Side-chain swaps in a minibinder against a bacterial DUF433 protein

The target was a bacterial DUF433 domain-containing protein.

Target sequence: MARHSLNLPKQLKQQAETWAQQQGVSLNQFILWAISEKMERLENQLDDPRFPHVAYQRGVAGQLTPKIRDTNIRVQTIVIAHRDWKLSHAQIAEDYDLTDIQVRDAWAFYQAHRDEIDAVITEEEILEQTRA

Starting binder sequence: LEELRKQLGRVQRLRKHADAAGATIARLGEGASMNTRQIFDETSVILQKQHVKYMALKAEYEAQ

The predicted pose of the binder on its target:
Amino acid sequence: MARHSLNLPKQLKQQAETWAQQQGVSLNQFILWAISEKMERLENQLDDPRFPHVAYQRGVAGQLTPKIRDTNIRVQTIVIAHRDWKLSHAQIAEDYDLTDIQVRDAWAFYQAHRDEIDAVITEEEILEQTRA
Amino acid sequence: LEELRKQLGRVQRLRKHADAAGATIARLGEGASMNTRQIFDETSVILQKQHVKYMALKAEYEAQ
């Protein structure tokens, strides 16, 4: 657990204390909720509403990475499995225990965000080749 | 029997790709890309899930 002191303007602190009391939580809990909500709102602003089965989530390095919603499977994995491993969308769905619509949304997301996804895949391939 | 054979196929395909990623990680160590490590991790988790399903199907078939 990390501790951090906050400099709160007097009126803001008083208003936050009033709201926290109404919600039945401590000021500390209210602030933690507010931080979590703000972060979630920012992450949702990145989501492309055309592809409801794809969401940006924090990856291993903390960067926001497009993944199949509610899974740990990245859009890049679907791209590599189809393009490089030659698996059909149906085979990917069967093998990775996903629905057909989840796989199709991920592929459609890739086509709409091709430059972003291709850049990440290509950059990582180059790094592996130079370190071989 | 047909369902058991299909499940074995899924396990074998996943193992092939997990083994390939694992071999790259073994060869390059820290030089393996984040994408390769994440493919290995993602595929290995799903492989274990599908393997458990295969063993359950096999046990049911052999109990008949």
């Amino acid at each position: 657990m990390a501790r951090h002191s906050l400099n709160l303007p007097k009126q803001l602190k008083q208003q936050a204390e009033t709201w926290a009391q109404q919600q039945g939580v401590s000021l500390n809990q209210f602030i933690l909720w507010a931080i979590s909500e703000k972060m979630e709102r920012l992450e949702n602003q990145l989501d492309d509403p055309r592809f409801p089965h794809v969401a940006y989530q924090r990856g291993v390095a903390g960067q926001l990475t497009p993944k199949i919603r509610d899974t740990n499977i990245r859009v890049q994995t679907i791209v590599i499995a189809h393009r490089d491993w030659k698996l059909s969308h149906a085979q990917i769905a069967e093998d990775y225990d996903l629905t057909d619509i989840q796989v199709r949304d991920a592929w459609a997301f890739y086509q709409a965000h091709r430059d972003e996804i291709d850049a990440v895949i290509t950059e990582e391939e180059i790094l592996e080749q130079t370190r071989a | 029997l047909e369902e058991l054979r299909k499940q074995l196929g899924r396990v074998q395909r996943l193992r092939k790709h997990a083994d390939a990623a694992g071999a790259t990680i073994a060869r390059l160590g820290e030089g393996a890309s984040m994408n390769t490590r994440q493919i290995f991790d993602e595929t290995s988790v799903i492989l274990q899930k599908q393997h458990v399903k295969y063993m359950a199907l096999k046990a049911e078939y052999e109990a008949q």

All structures and binding outcomes here came from computation, and none was measured.

1. Adding T24H to the starting binder was predicted to weaken binding. T24, in the first helix, only grazed the target's E128, and the histidine mutant could not be placed reliably. The ring may have been too bulky, though so faint a contact explained little. The starting design remained the parent sequence, the best so far and the base for the next swap.

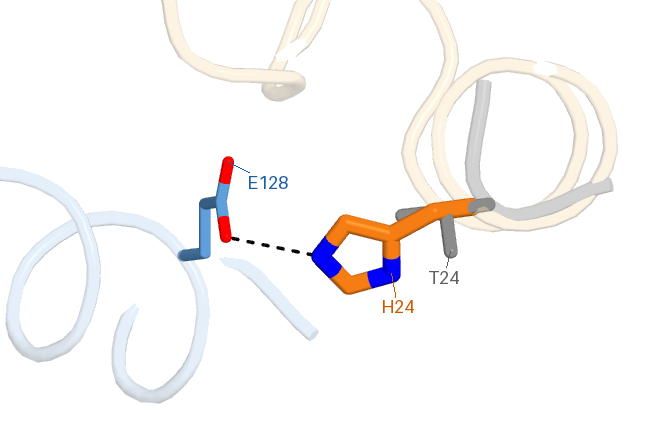
T24H beside the target's E128, with the old side chain gray, the new one orange and target residues blue. Each close-up shows one of several predicted models, with close polar atoms joined by dashes; a bond that most other predictions lack is treated as absent in the text.

2. Incorporating E42I reduced the modelled affinity. E42, in the binder's second helix, had formed a salt bridge with the target's R74 and a hydrogen bond to its T77. An isoleucine side chain can do neither, which probably explained why no convincing complex emerged.

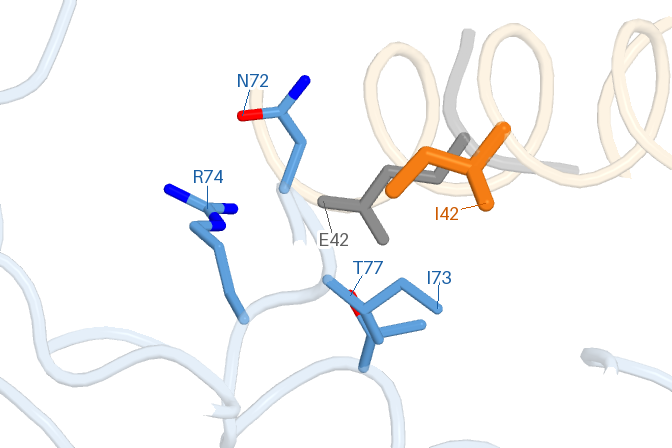
E42I with the target's N72, I73, R74 and T77.

3. The predicted effect of R13L on binding was strongly unfavorable. R13, in the first helix, had rested against the target's D95 and formed a salt bridge with it. The mutant's placement was uncertain, but leucine retained hydrocarbon bulk without the charge, suggesting that packing alone was not enough.

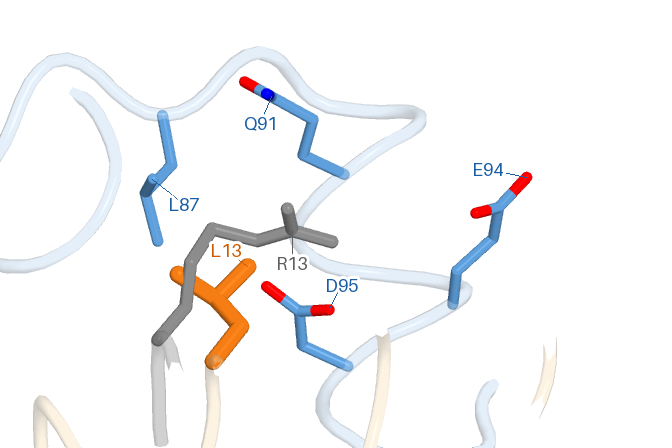
R13L with the target's L87, Q91, E94 and D95.

4. With L14I added, binding was expected to be weaker. L14, in the first helix, had nestled against the target's D95 and Y96, and the mutant had no dependable binding mode. Isoleucine is equally large but branches closer to the backbone, so shape was the likely problem.

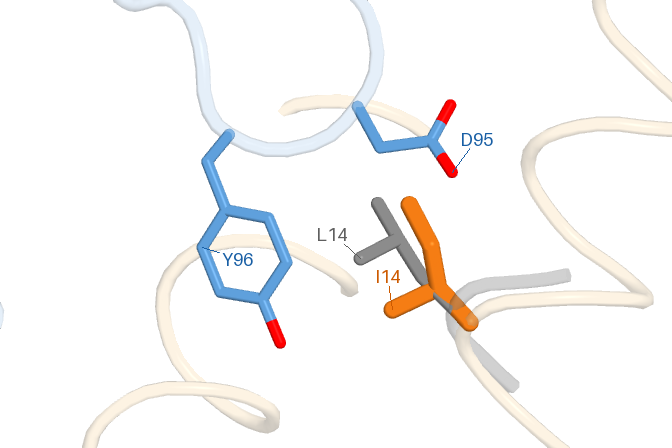
L14I beside the target's D95 and Y96.

5. Incorporating E42H sharply reduced the computed affinity and left the binder's position unresolved. Histidine can form hydrogen bonds, but it lacks the negative charge that had paired E42 with the target's R74. Polarity by itself apparently did not satisfy this site.

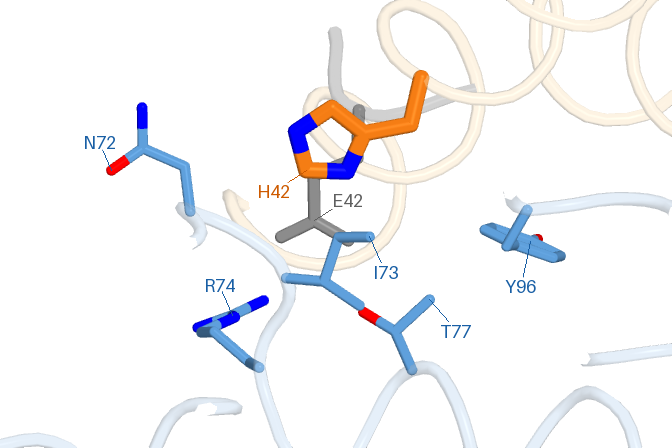
E42H among the target's I73, R74, T77 and Y96.

6. Q50K came out as unfavorable for predicted binding. Q50, in the second helix, had hydrogen-bonded to the backbone of the target's E94 and D95. Lysine might seem suited to such acidic neighbors, yet it gave no trustworthy fit, perhaps because those backbone bonds depended on the reach and geometry of glutamine's amide.

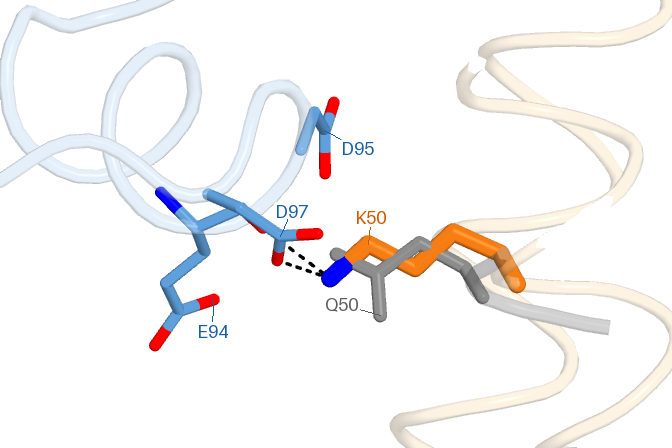
Q50K with the target's E94, D95 and D97.

7. Adding R13G was predicted to make binding much weaker, and no clear bound arrangement was found. Glycine removed the whole side chain that had lain against the target's D95 and paired with its charge. Its flexibility may also have loosened the first helix.

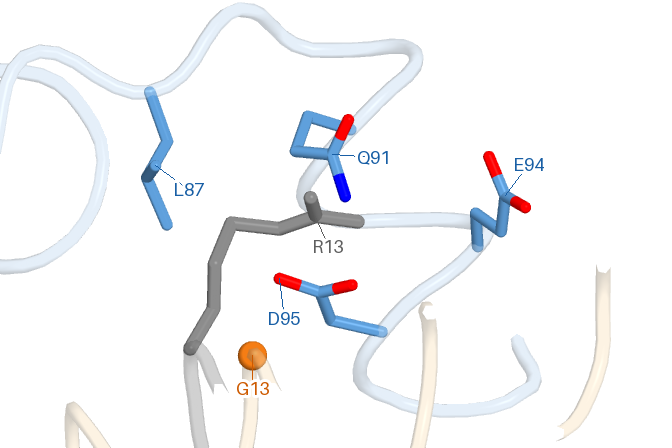
R13G near the target's L87, Q91, E94 and D95.

8. Incorporating S33M greatly lowered the modelled affinity. S33, in the loop between the binder's helices, had sat against the target's E124 and E128, hydrogen-bonding to E128 through both side chain and backbone. The mutant could not be positioned with confidence. Methionine has no hydroxyl and was plausibly too large for this close approach.

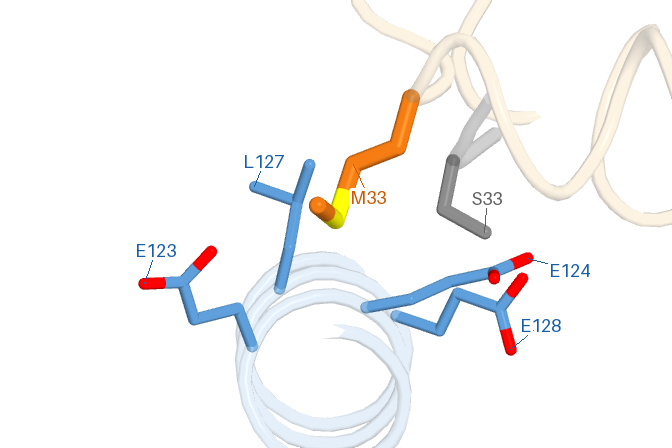
S33M with the target's E123, E124, L127 and E128.

9. The computed effect of M34E on binding was strongly favorable, and this mutant became the parent sequence. M34, at the start of the second helix, had leaned on the target's V60, whereas E34 merely brushed the target's E124. The binder's E42 also gained packing against the target's T77. These contacts did not readily explain so large a gain. One possibility is that glutamate, often favorable at a helix's amino end, steadied the binder.

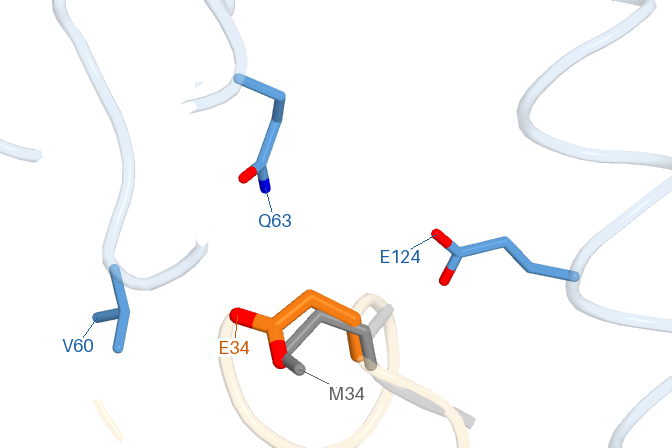
M34E with the target's V60, Q63 and E124.

10. Adding R13V to the new parent sequence was expected to weaken binding greatly. Short, uncharged valine could not replace the salt bridge to the target's D95, and the complex was poorly defined. Together with leucine and glycine, it pointed to the loss of arginine's charge and reach as the common cause.

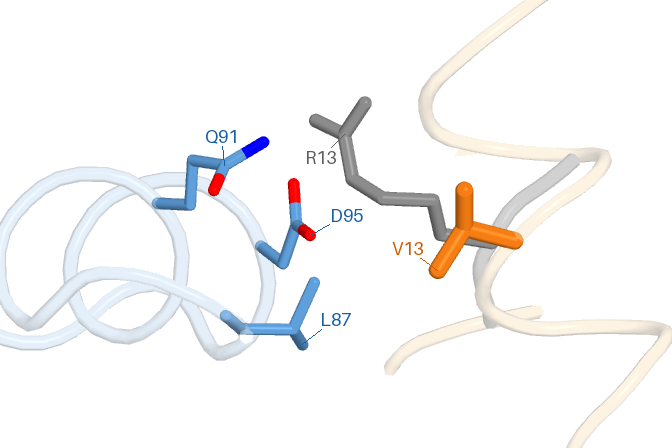
R13V beside the target's L87, Q91 and D95.

11. Incorporating E42F cut the predicted affinity steeply, with no credible placement on the target. In this parent sequence, E42 both touched and hydrogen-bonded to the target's T77 while pairing with its R74. Phenylalanine presumably sacrificed the polar interactions and crowded the site with its ring.

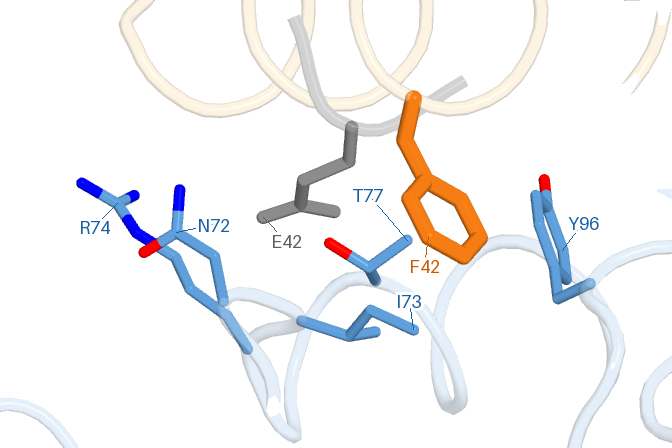
E42F among the target's I73, R74, T77 and Y96.

12. K53R registered as favorable for modelled binding and joined M34E in the parent sequence. Both lysine and arginine at this second-helix position formed a salt bridge with the target's D97, while the binder's E42 lost its packing against the target's T77. Arginine's broad, flat charged group may have engaged the carboxylate better, although the contacts alone did not show why it won.

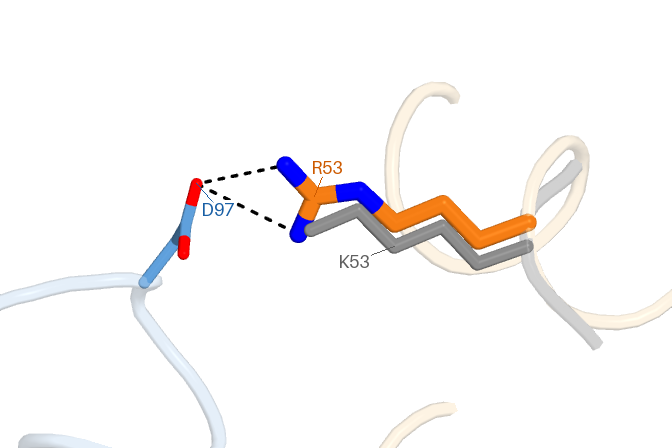
K53R beside the target's D97.

13. With Q50N added, binding was predicted to be far weaker, and the bound geometry was uncertain. Asparagine kept the amide but shortened the side chain by one carbon, probably leaving it short of the target's backbone at E94 and D95. Taken with the lysine mutant, this suggested that both length and chemistry mattered.

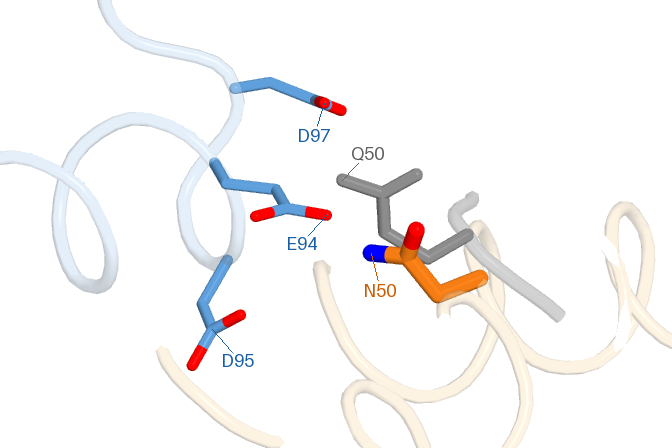
Q50N with the target's E94, D95 and D97.

14. Incorporating S33D caused a large drop in computed affinity and gave no reliable complex. Aspartate is much smaller than methionine, but it likewise could not donate serine's hydrogen bond to the target's E128. Its negative charge was probably also repelled by that residue and the target's E124.

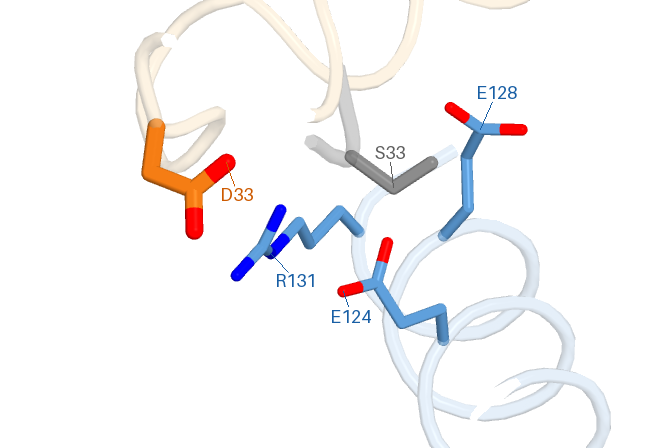
S33D laid onto the parent sequence's pose, with the target's E124, E128 and R131.

15. The predicted effect of G31N on binding was essentially null, so the swap was not kept. G31, in the binder's loop, had made only glancing contact with the target's R131. N31 lay against R131 and formed a backbone hydrogen bond to it. Such a bond needs no particular side chain, and the extra contact brought no evident benefit.

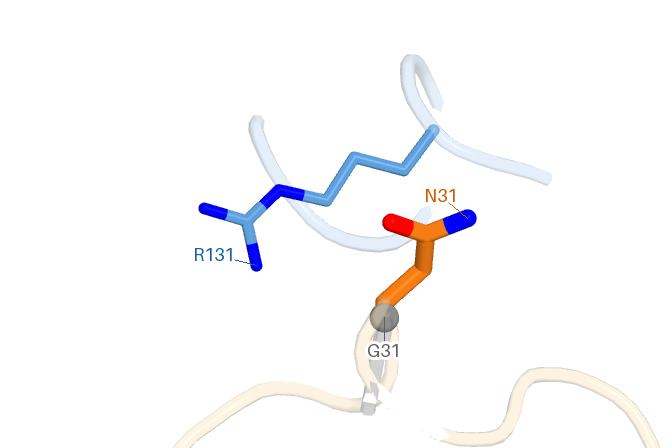
G31N beside the target's R131.

16. Adding E42L was expected to make binding much weaker. E42 had been tucked against the target's I73 and R74, with its salt bridge to R74 and hydrogen bond to T77 intact. Like isoleucine, histidine and phenylalanine, leucine yielded no well-defined complex, which supported a need for the carboxylate.

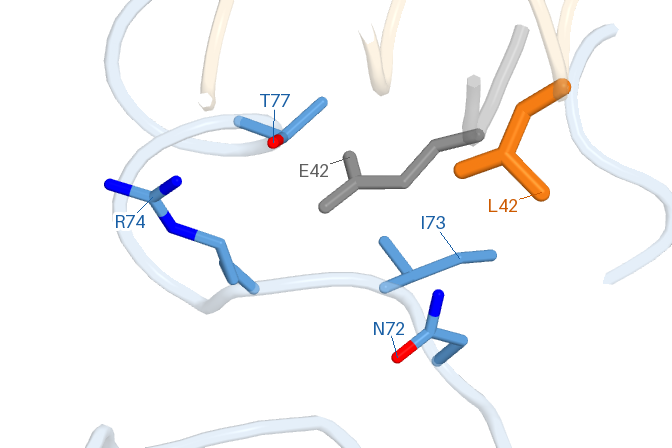
E42L with the target's N72, I73, R74 and T77.

17. Incorporating I46A boosted the predicted affinity, and the swap was kept. In the middle of the second helix, alanine still met the target's Y96, as isoleucine had. The binder's I39 traded contact with the target's I80 for its T77, and the binder's E42 regained packing against T77. The smaller side chain may have let the helix settle more comfortably, and alanine's strong preference for helices could also have helped.

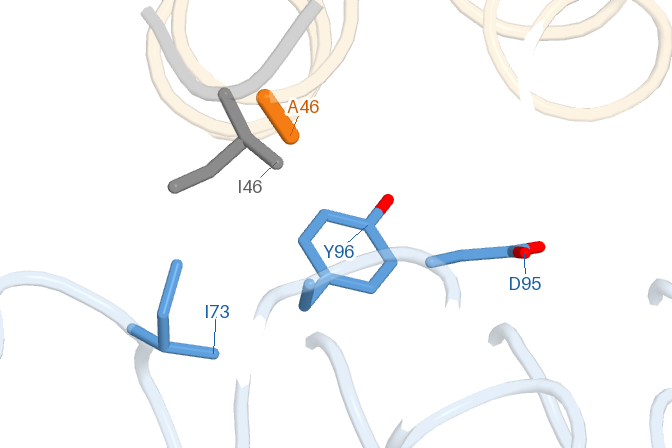
I46A with the target's I73, D95 and Y96.

The best design overall was M34E+K53R+I46A, which was predicted to bind far better than the start and had a confidently modelled interface.

Final binder sequence: LEELRKQLGRVQRLRKHADAAGATIARLGEGASENTRQIFDETSVALQKQHVRYMALKAEYEAQ

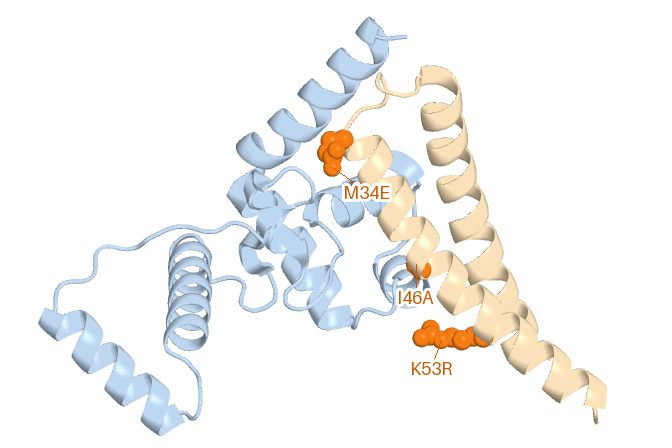
The whole final complex, with the target pale blue, the binder pale orange and the side chains of M34E+K53R+I46A as orange spheres.

Against this target, the predictions favored complementary charges and closely fitted hydrogen bonds. The binder did best with arginine at 13 for the target's D95, glutamate at 42 for its R74 and T77, and arginine over lysine at 53 for its D97. Glutamine at binder position 50 suited the target's backbone at E94 and D95, and serine at 33 suited its E128. Around the target's Y96, the preferred binder residues were leucine at 14 and a small alanine at 46. Glutamate at 34 was strongly favored despite hardly meeting the target. The binder's R10, H17, L28, N35, T36, Q38, I39 and T43 also contributed modelled contacts, but were never varied.

The predictions argued against removing the charge at binder positions 13 or 42, putting a bulky or acidic residue at 33, changing the length or end group at 50, or using isoleucine at 14 or histidine at 24. Even conservative swaps such as L14I and Q50N were disfavored, so side-chain shape and reach appeared to matter alongside chemical class.